# Fitting a minibinder to the loops of a peptidase

The surface this binder covers belongs to Peptidase S1 from Alphaproteobacteria. It consists mostly of two stretches of loop beside a patch of beta strands, and it offers exposed backbone, polar side chains and nonpolar ones. The minibinder has 79 residues and meets this surface with its second helix, its third helix and the loop between them. Every structure and outcome here comes from computation, and none from a binding measurement.

Target sequence: MQFLTRMSAAIVLMAAMLGWTAQDVQAQSCPGTNNPTVFGSYSLNAGFVPDPYVRNLTAGGRVNLANCRPFVGRGYVVTRPDFRLFYNRNPHTGGTSPTGQLSFVLEARSNVDTVLLINAPDGSWHYNDDFPGIGTNSAITFFQPLTGQYDIWTGSYNRSSNNPATLYVTEYSLN

Starting binder: MSKAFEEVYEEAKELVDSMSKEDLRELLEVAKAVQKGYMAVSENDSPSFKEGVKILQKLSGDSNYLNMYIELIEKRIAE

In silico complex, binder last:
């Protein structure tokens, strides 16, 4: 009776290990908004101070955006959002944006060429790898920003991981 | 129905009617992922599939138009 129990346990362990290894080698994923973030989240009301809001994080990852659809551009990110912003355009406190705009700027603290990917509150995907007038920084401007959840991926143009970077969020014009 | 929406819908219908069912099934998977706030993995580079994804990007910010596009694709697959 104990011998049969030991054999049954060994068979289960072999099957679990085979299933476990198959699951661990799962094909690469693409960005998704239901994933938890790497660097947390924050809420900003229109008229927020200080402006810019500043967040230290990392840029890059192993997910090749060229293999993801819709195709937005070239670059490498992690699957999880690096950061999540909850923005309120019309807060009950009466705060108002100085420009009506909302901009995200990513700056690497090294010579990494960055990319920026955002999923807006309406589910639309936004991408930029260079912004004229800010050097090699990546930027995305919403000229009529929606209230809601902005999921943000901070990536690198070439395959690279864990590059120190700073995300800036501002209601002032970038020009 | 606005003129701008009617033009996108007619473009979408013409494209979907011309696509293979295999490409439509992959396009449907991408469209459903976008509806849920995901990107889908794909290496399909066919011109008609790429155009189908471009239409999806135009519609992704409007849930009603996205639903209509998905229904159009589903109907064609079922034919």

At the outset, the binder's loop forms backbone hydrogen bonds with target P31, T33, N67 and R69, while its helices rest against target R69 and P70. Each candidate carries one mutation and is compared with the template, meaning the best design so far.

## The connecting loop

Problem: Binder E43, in the loop, only grazes target N67 and R69. What does reversing its charge with E43->K do?

Solution: By the model, the candidate is more likely to bind, and it becomes the template. K43 lies against target N67. Lysine's longer chain may simply reach that surface better.

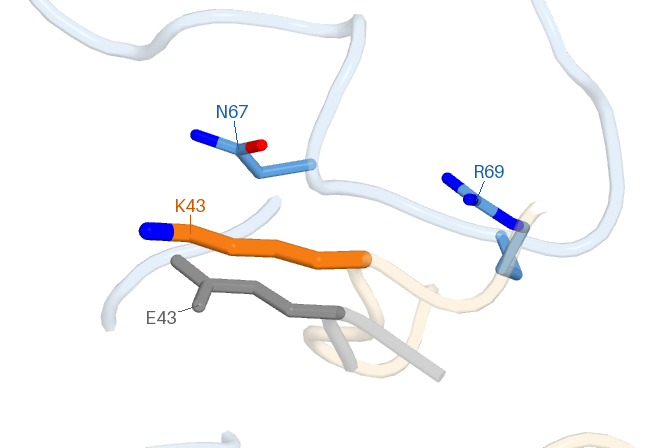
E43->K near target N67 and R69, with the old side chain in gray, the new one in orange and target residues in blue. Only one of the repeated predictions is pictured each time, with dashes for its possible hydrogen bonds; only those that persist from model to model count as bonds in the text.

Problem: Binder A40 shares a backbone hydrogen bond with target R69. How does A40->E fare beside that arginine?

Solution: The model finds binding far less likely, so A40 stays. The backbone bond survives, but no salt bridge forms, and binder Q57 loses its packing against target P70. The larger side chain may shift the binder's seating.

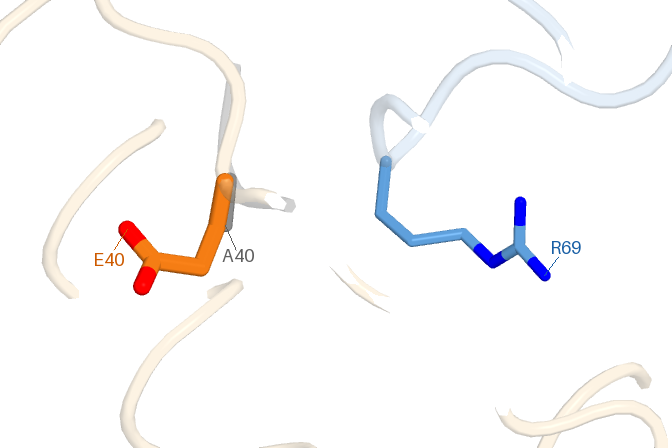
A40->E beside target R69.

Problem: Binder M39 bonds to the backbone of target P31 and nestles among target P31, C68, R69, P70, L117 and W125. What follows from M39->S?

Solution: This candidate is far less likely to bind, by the model. No reliable pose emerges, but a short, polar serine would presumably leave this largely nonpolar pocket unfilled.

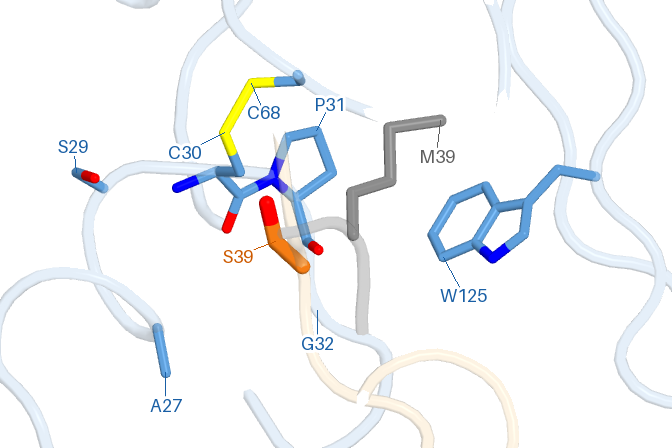
M39->S laid onto the template's pose, near target P31, C68 and W125.

Problem: Arginine, like methionine, is long and flexible. How does M39->R do in the same pocket?

Solution: Predicted binding is far less likely, and the binder's placement is uncertain. Burying a charge near target L117 and W125 probably costs more than the long chain can repay.

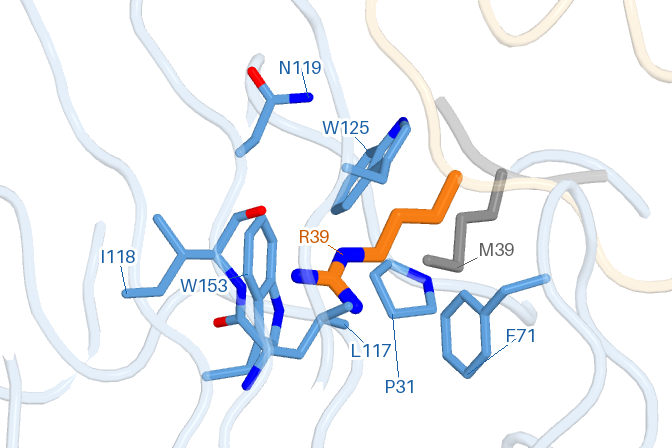
M39->R laid onto the template's pose, near target P31, L117 and W125.

Problem: M39->I offers that pocket a nonpolar side chain of about the same volume. What should we expect?

Solution: The model rates it far less likely to bind and settles on no pose. Isoleucine is shorter and branches next to the backbone, which suggests that reach and shape matter along with hydrophobicity.

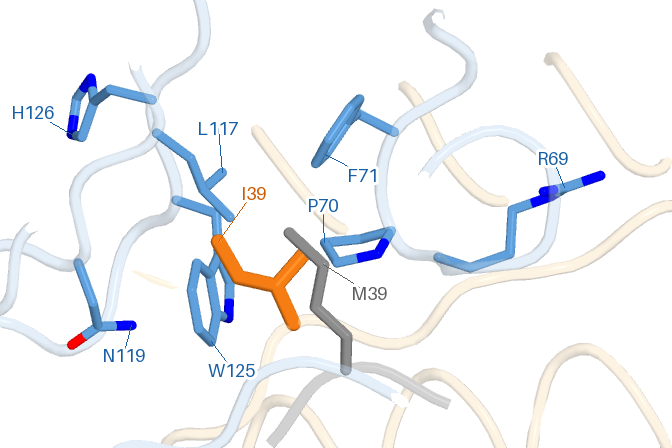
M39->I laid onto the template's pose, near target P70, L117 and W125.

Problem: Binder M39 touches the rings of target P31 and W125. What if M39->F gives it a ring of its own?

Solution: Binding becomes far less likely in the model, and the template keeps methionine. There are no dependable contacts to read, though a rigid ring may be unable to follow the path of a flexible chain.

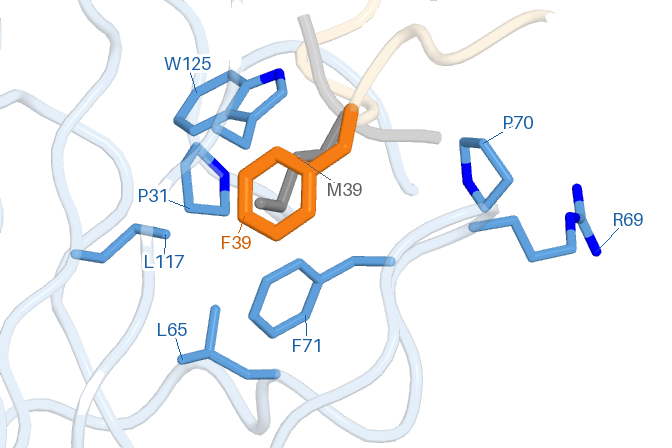
M39->F among target P31, F71, L117 and W125.

## The loop and its flanking helices

Problem: On the second helix, binder V30 rests against target R69 and P70. What does the added nonpolar surface of V30->F bring?

Solution: It makes the candidate far less likely to bind, by the model, so V30 remains. The complex has no trustworthy arrangement, perhaps because the ring needs more room than the gap between helix and target allows.

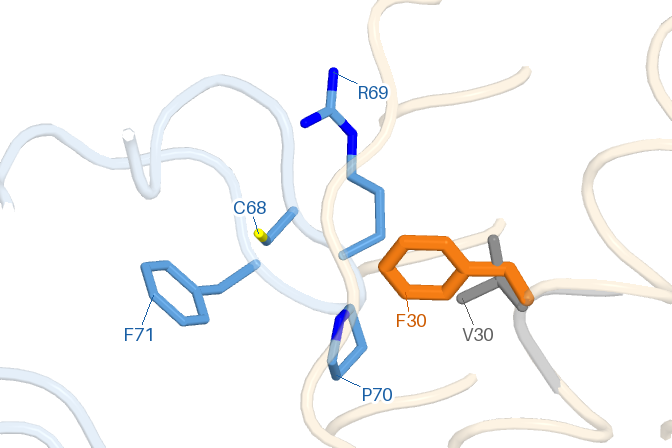
V30->F laid onto the template's pose, near target R69 and P70.

Problem: Back in the pocket by target L117 and W125, M39->Y supplies a ring that can also hydrogen bond. How does it compare with methionine?

Solution: The modelled chance of binding falls steeply, and the mutation is dropped. No clear pose results. Tyrosine plausibly combines awkward bulk with a hydroxyl that is costly to bury.

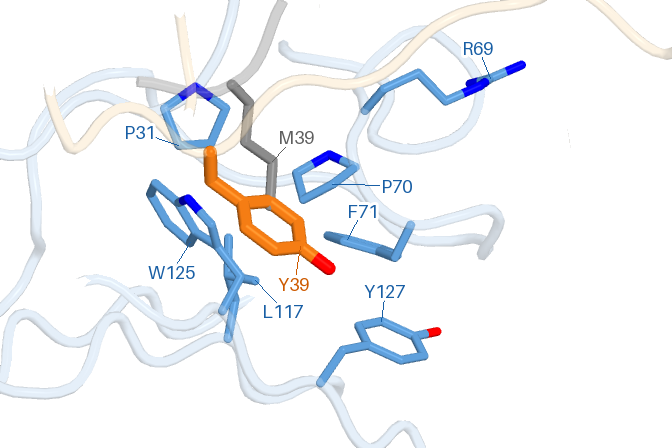
M39->Y laid onto the template's pose, near target L117, W125 and Y127.

Problem: Binder G37, early in the loop, hydrogen bonds to target T33 through its backbone. What happens when G37->D adds a side chain?

Solution: The model judges binding far less likely, so glycine stays. The candidate cannot be placed with confidence. Glycine permits backbone angles that most residues resist, and aspartate may strain the loop while bringing a charge into close quarters.

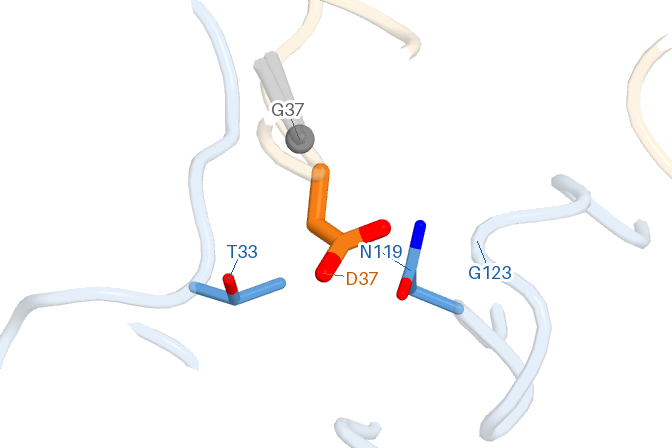
G37->D near target T33, N119 and G123.

Problem: Next door, binder Y38 hydrogen bonds to target N34. What comes of stiffening the loop with Y38->P?

Solution: Far less likely to bind by the model, this candidate is set aside. Its pose is unresolved. Proline restricts the backbone and may misalign binder G37 and M39, which both bond to the target's main chain.

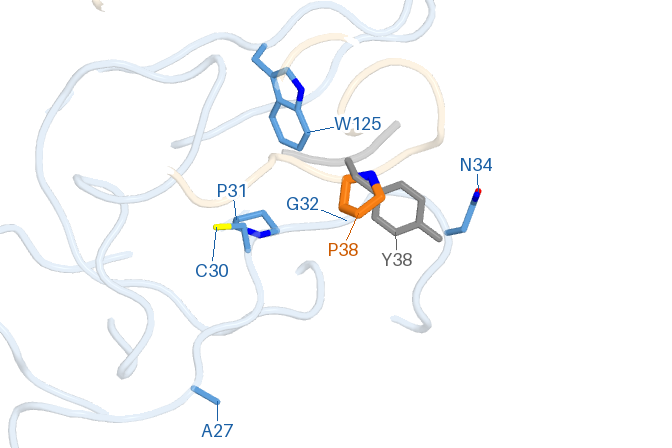
Y38->P near target P31, G32 and N34.

Problem: On the third helix, binder L56 just brushes target P70. How does the much larger side chain of L56->W perform?

Solution: The model makes it less likely to bind, and L56 is retained. W56 finds no consistent partner on the target, while binder S42 loses its packing against target R69. The contacts do not explain that distant change.

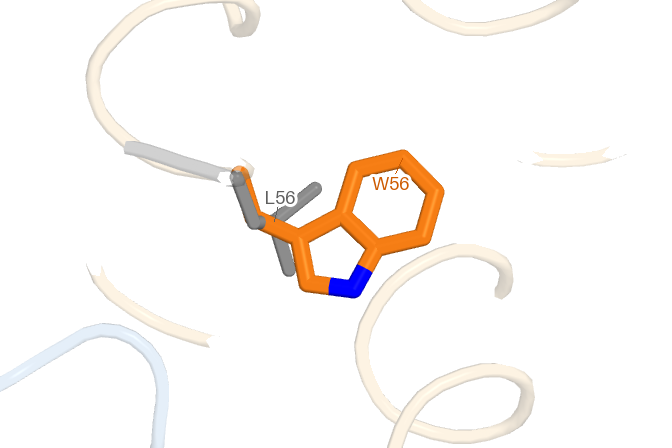
L56->W with the earlier binder laid onto the new pose and no target residue near enough to draw.

Problem: Consider binder Y38 and its hydrogen bond to target N34 again. Which way does Y38->K move the prediction?

Solution: Binding is more likely, by the model, and K38 joins K43 in the template. The lysine lies against target G32, and the bond to N34 is gone. That bond appears dispensable, so proline's difficulty probably lies in its backbone.

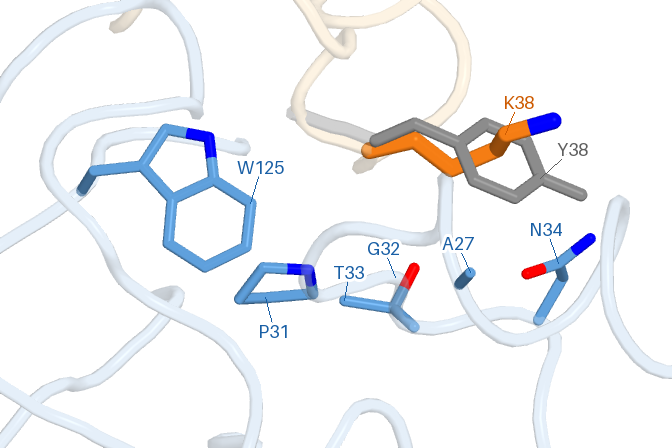
Y38->K near target G32, T33 and N34.

Problem: With K38 beside it, binder M39 keeps its backbone bond and touches target P31, C68, R69, V72, L117 and W125. How does M39->F fare in this setting?

Solution: Once more the model finds the candidate far less likely to bind, and M39 stays. No convincing pose appears. The mismatch seems to lie between ring and pocket, whether the neighbor is tyrosine or lysine.

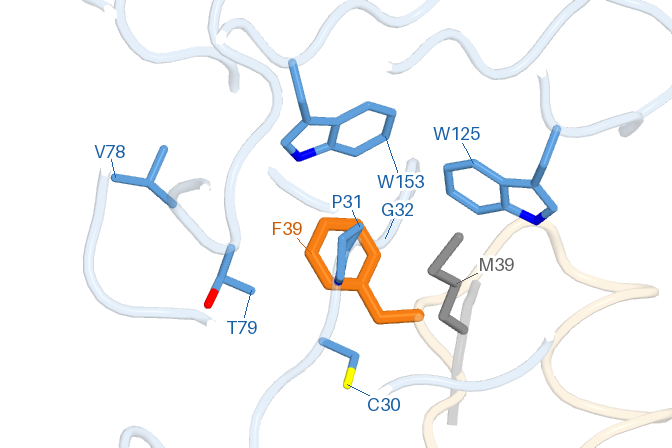
M39->F laid onto the template's pose, near target P31, G32 and W125.

Problem: Binder G37 still holds target T33 through its backbone. What does an uncharged side chain do there, as in G37->N?

Solution: The candidate is less likely to bind in the model, so G37 is kept. N37 preserves the hydrogen bonds and adds packing against target T33, so contacts alone do not explain the decline. Some backbone strain may remain, without the further cost of aspartate's charge.

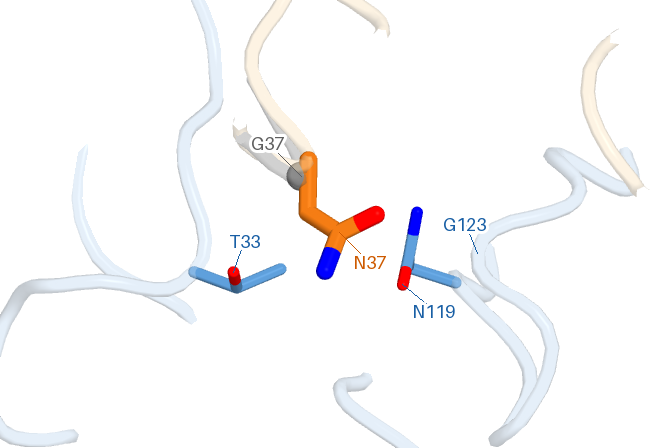
G37->N near target T33, N119 and G123.

## The face of the third helix

Problem: Binder Q57 leans on target P70. What is the effect of trading its amide for a ring with Q57->F?

Solution: The model rates this candidate more likely to bind, and F57 is carried forward. The ring touches target P70, F71 and W125, and probably suits this nonpolar patch better than glutamine does. Elsewhere, binder V30 gains contact with target P70, binder K54 meets target V72, and binder S60 hydrogen bonds to the backbone of target W125. Binder S42 gives up a hydrogen bond from its backbone to target R69.

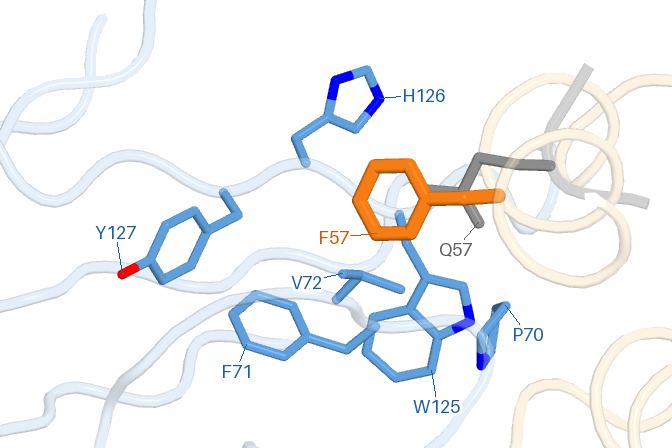
Q57->F near target P70, F71, W125 and H126.

Problem: Binder K50 makes only glancing contact with target V72. What does shortening it with K50->V do?

Solution: Predicted binding becomes more likely, and V50 enters the template. It sits against target V72, and binder V41 picks up contact with target Q28. A compact hydrocarbon is plausibly a better neighbor for the target's valine than a mobile, charged lysine.

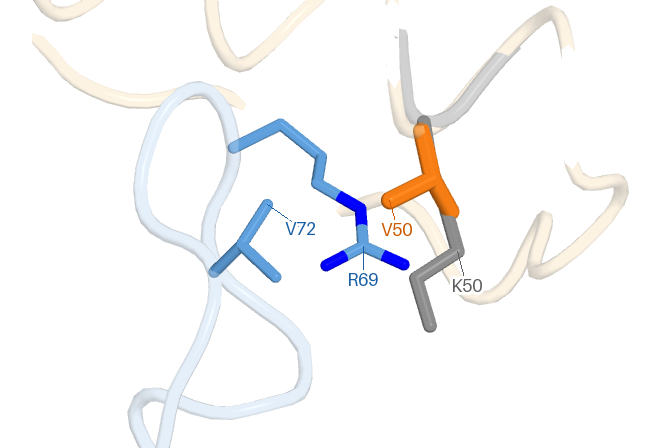
K50->V near target R69 and V72.

## The loop beside the target's arginine

Problem: Binder S42 pairs its backbone with that of target N67 and lies against target R69. Tryptophan can stack on arginine, so what does S42->W give?

Solution: It gives a candidate far less likely to bind, by the model, and the template is unchanged. Without a credible pose, we can only infer that the large ring crowds the loop away from its backbone partner.

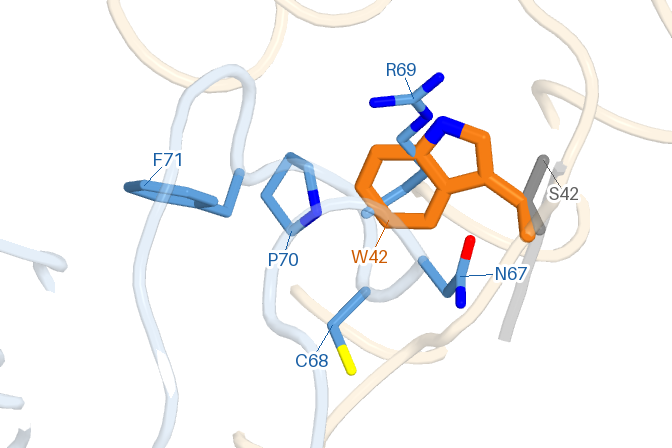
S42->W laid onto the template's pose, near target N67, C68 and R69.

Problem: S42->K replaces the same serine, by target N67 and R69, with a slender, flexible chain. How does that turn out?

Solution: The model again puts binding as far less likely, and serine stays. The pose is undetermined. Lysine may also be too large here, and its charge could repel target R69.

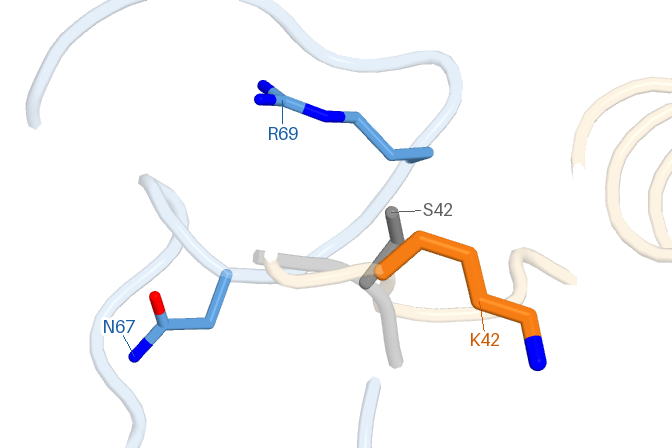
S42->K laid onto the template's pose, near target N67 and R69.

## The whole interface

The best design carries E43->K, Y38->K, Q57->F and K50->V. By the model, it is far more likely to bind than the starting binder, and its interface is predicted with confidence.

Best design: MSKAFEEVYEEAKELVDSMSKEDLRELLEVAKAVQKGKMAVSKNDSPSFVEGVKILFKLSGDSNYLNMYIELIEKRIAE

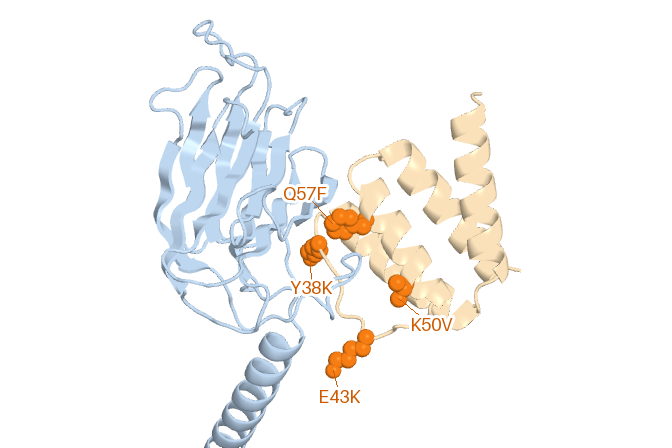
The whole final complex, with the target in pale blue, the binder in pale orange and side chains that differ from the start as orange spheres.

The predictions favor a binder loop whose backbone pairs with the target's: G37 with target T33, M39 with target P31, A40 with target R69, and S42 with target N67. Binder position 39 does best with methionine, whose flexible, unbranched chain reaches target L117 and W125. Binder positions 37, 40 and 42 favor their small residues, while 38 and 43 suit lysine. Binder D45 forms a salt bridge with target R69, though no candidate tests its worth.

On the binder's helices, the predictions favor nonpolar side chains sized to their sites: valine at 30 against target R69 and P70, valine at 50 against target V72, and phenylalanine at 57 across target P70, F71, W125 and H126. They argue against large rings at binder positions 30, 42 and 56, proline at 38, acids at 37 and 40, asparagine at 37, lysine at 42, and short, charged, branched or aromatic substitutes for M39.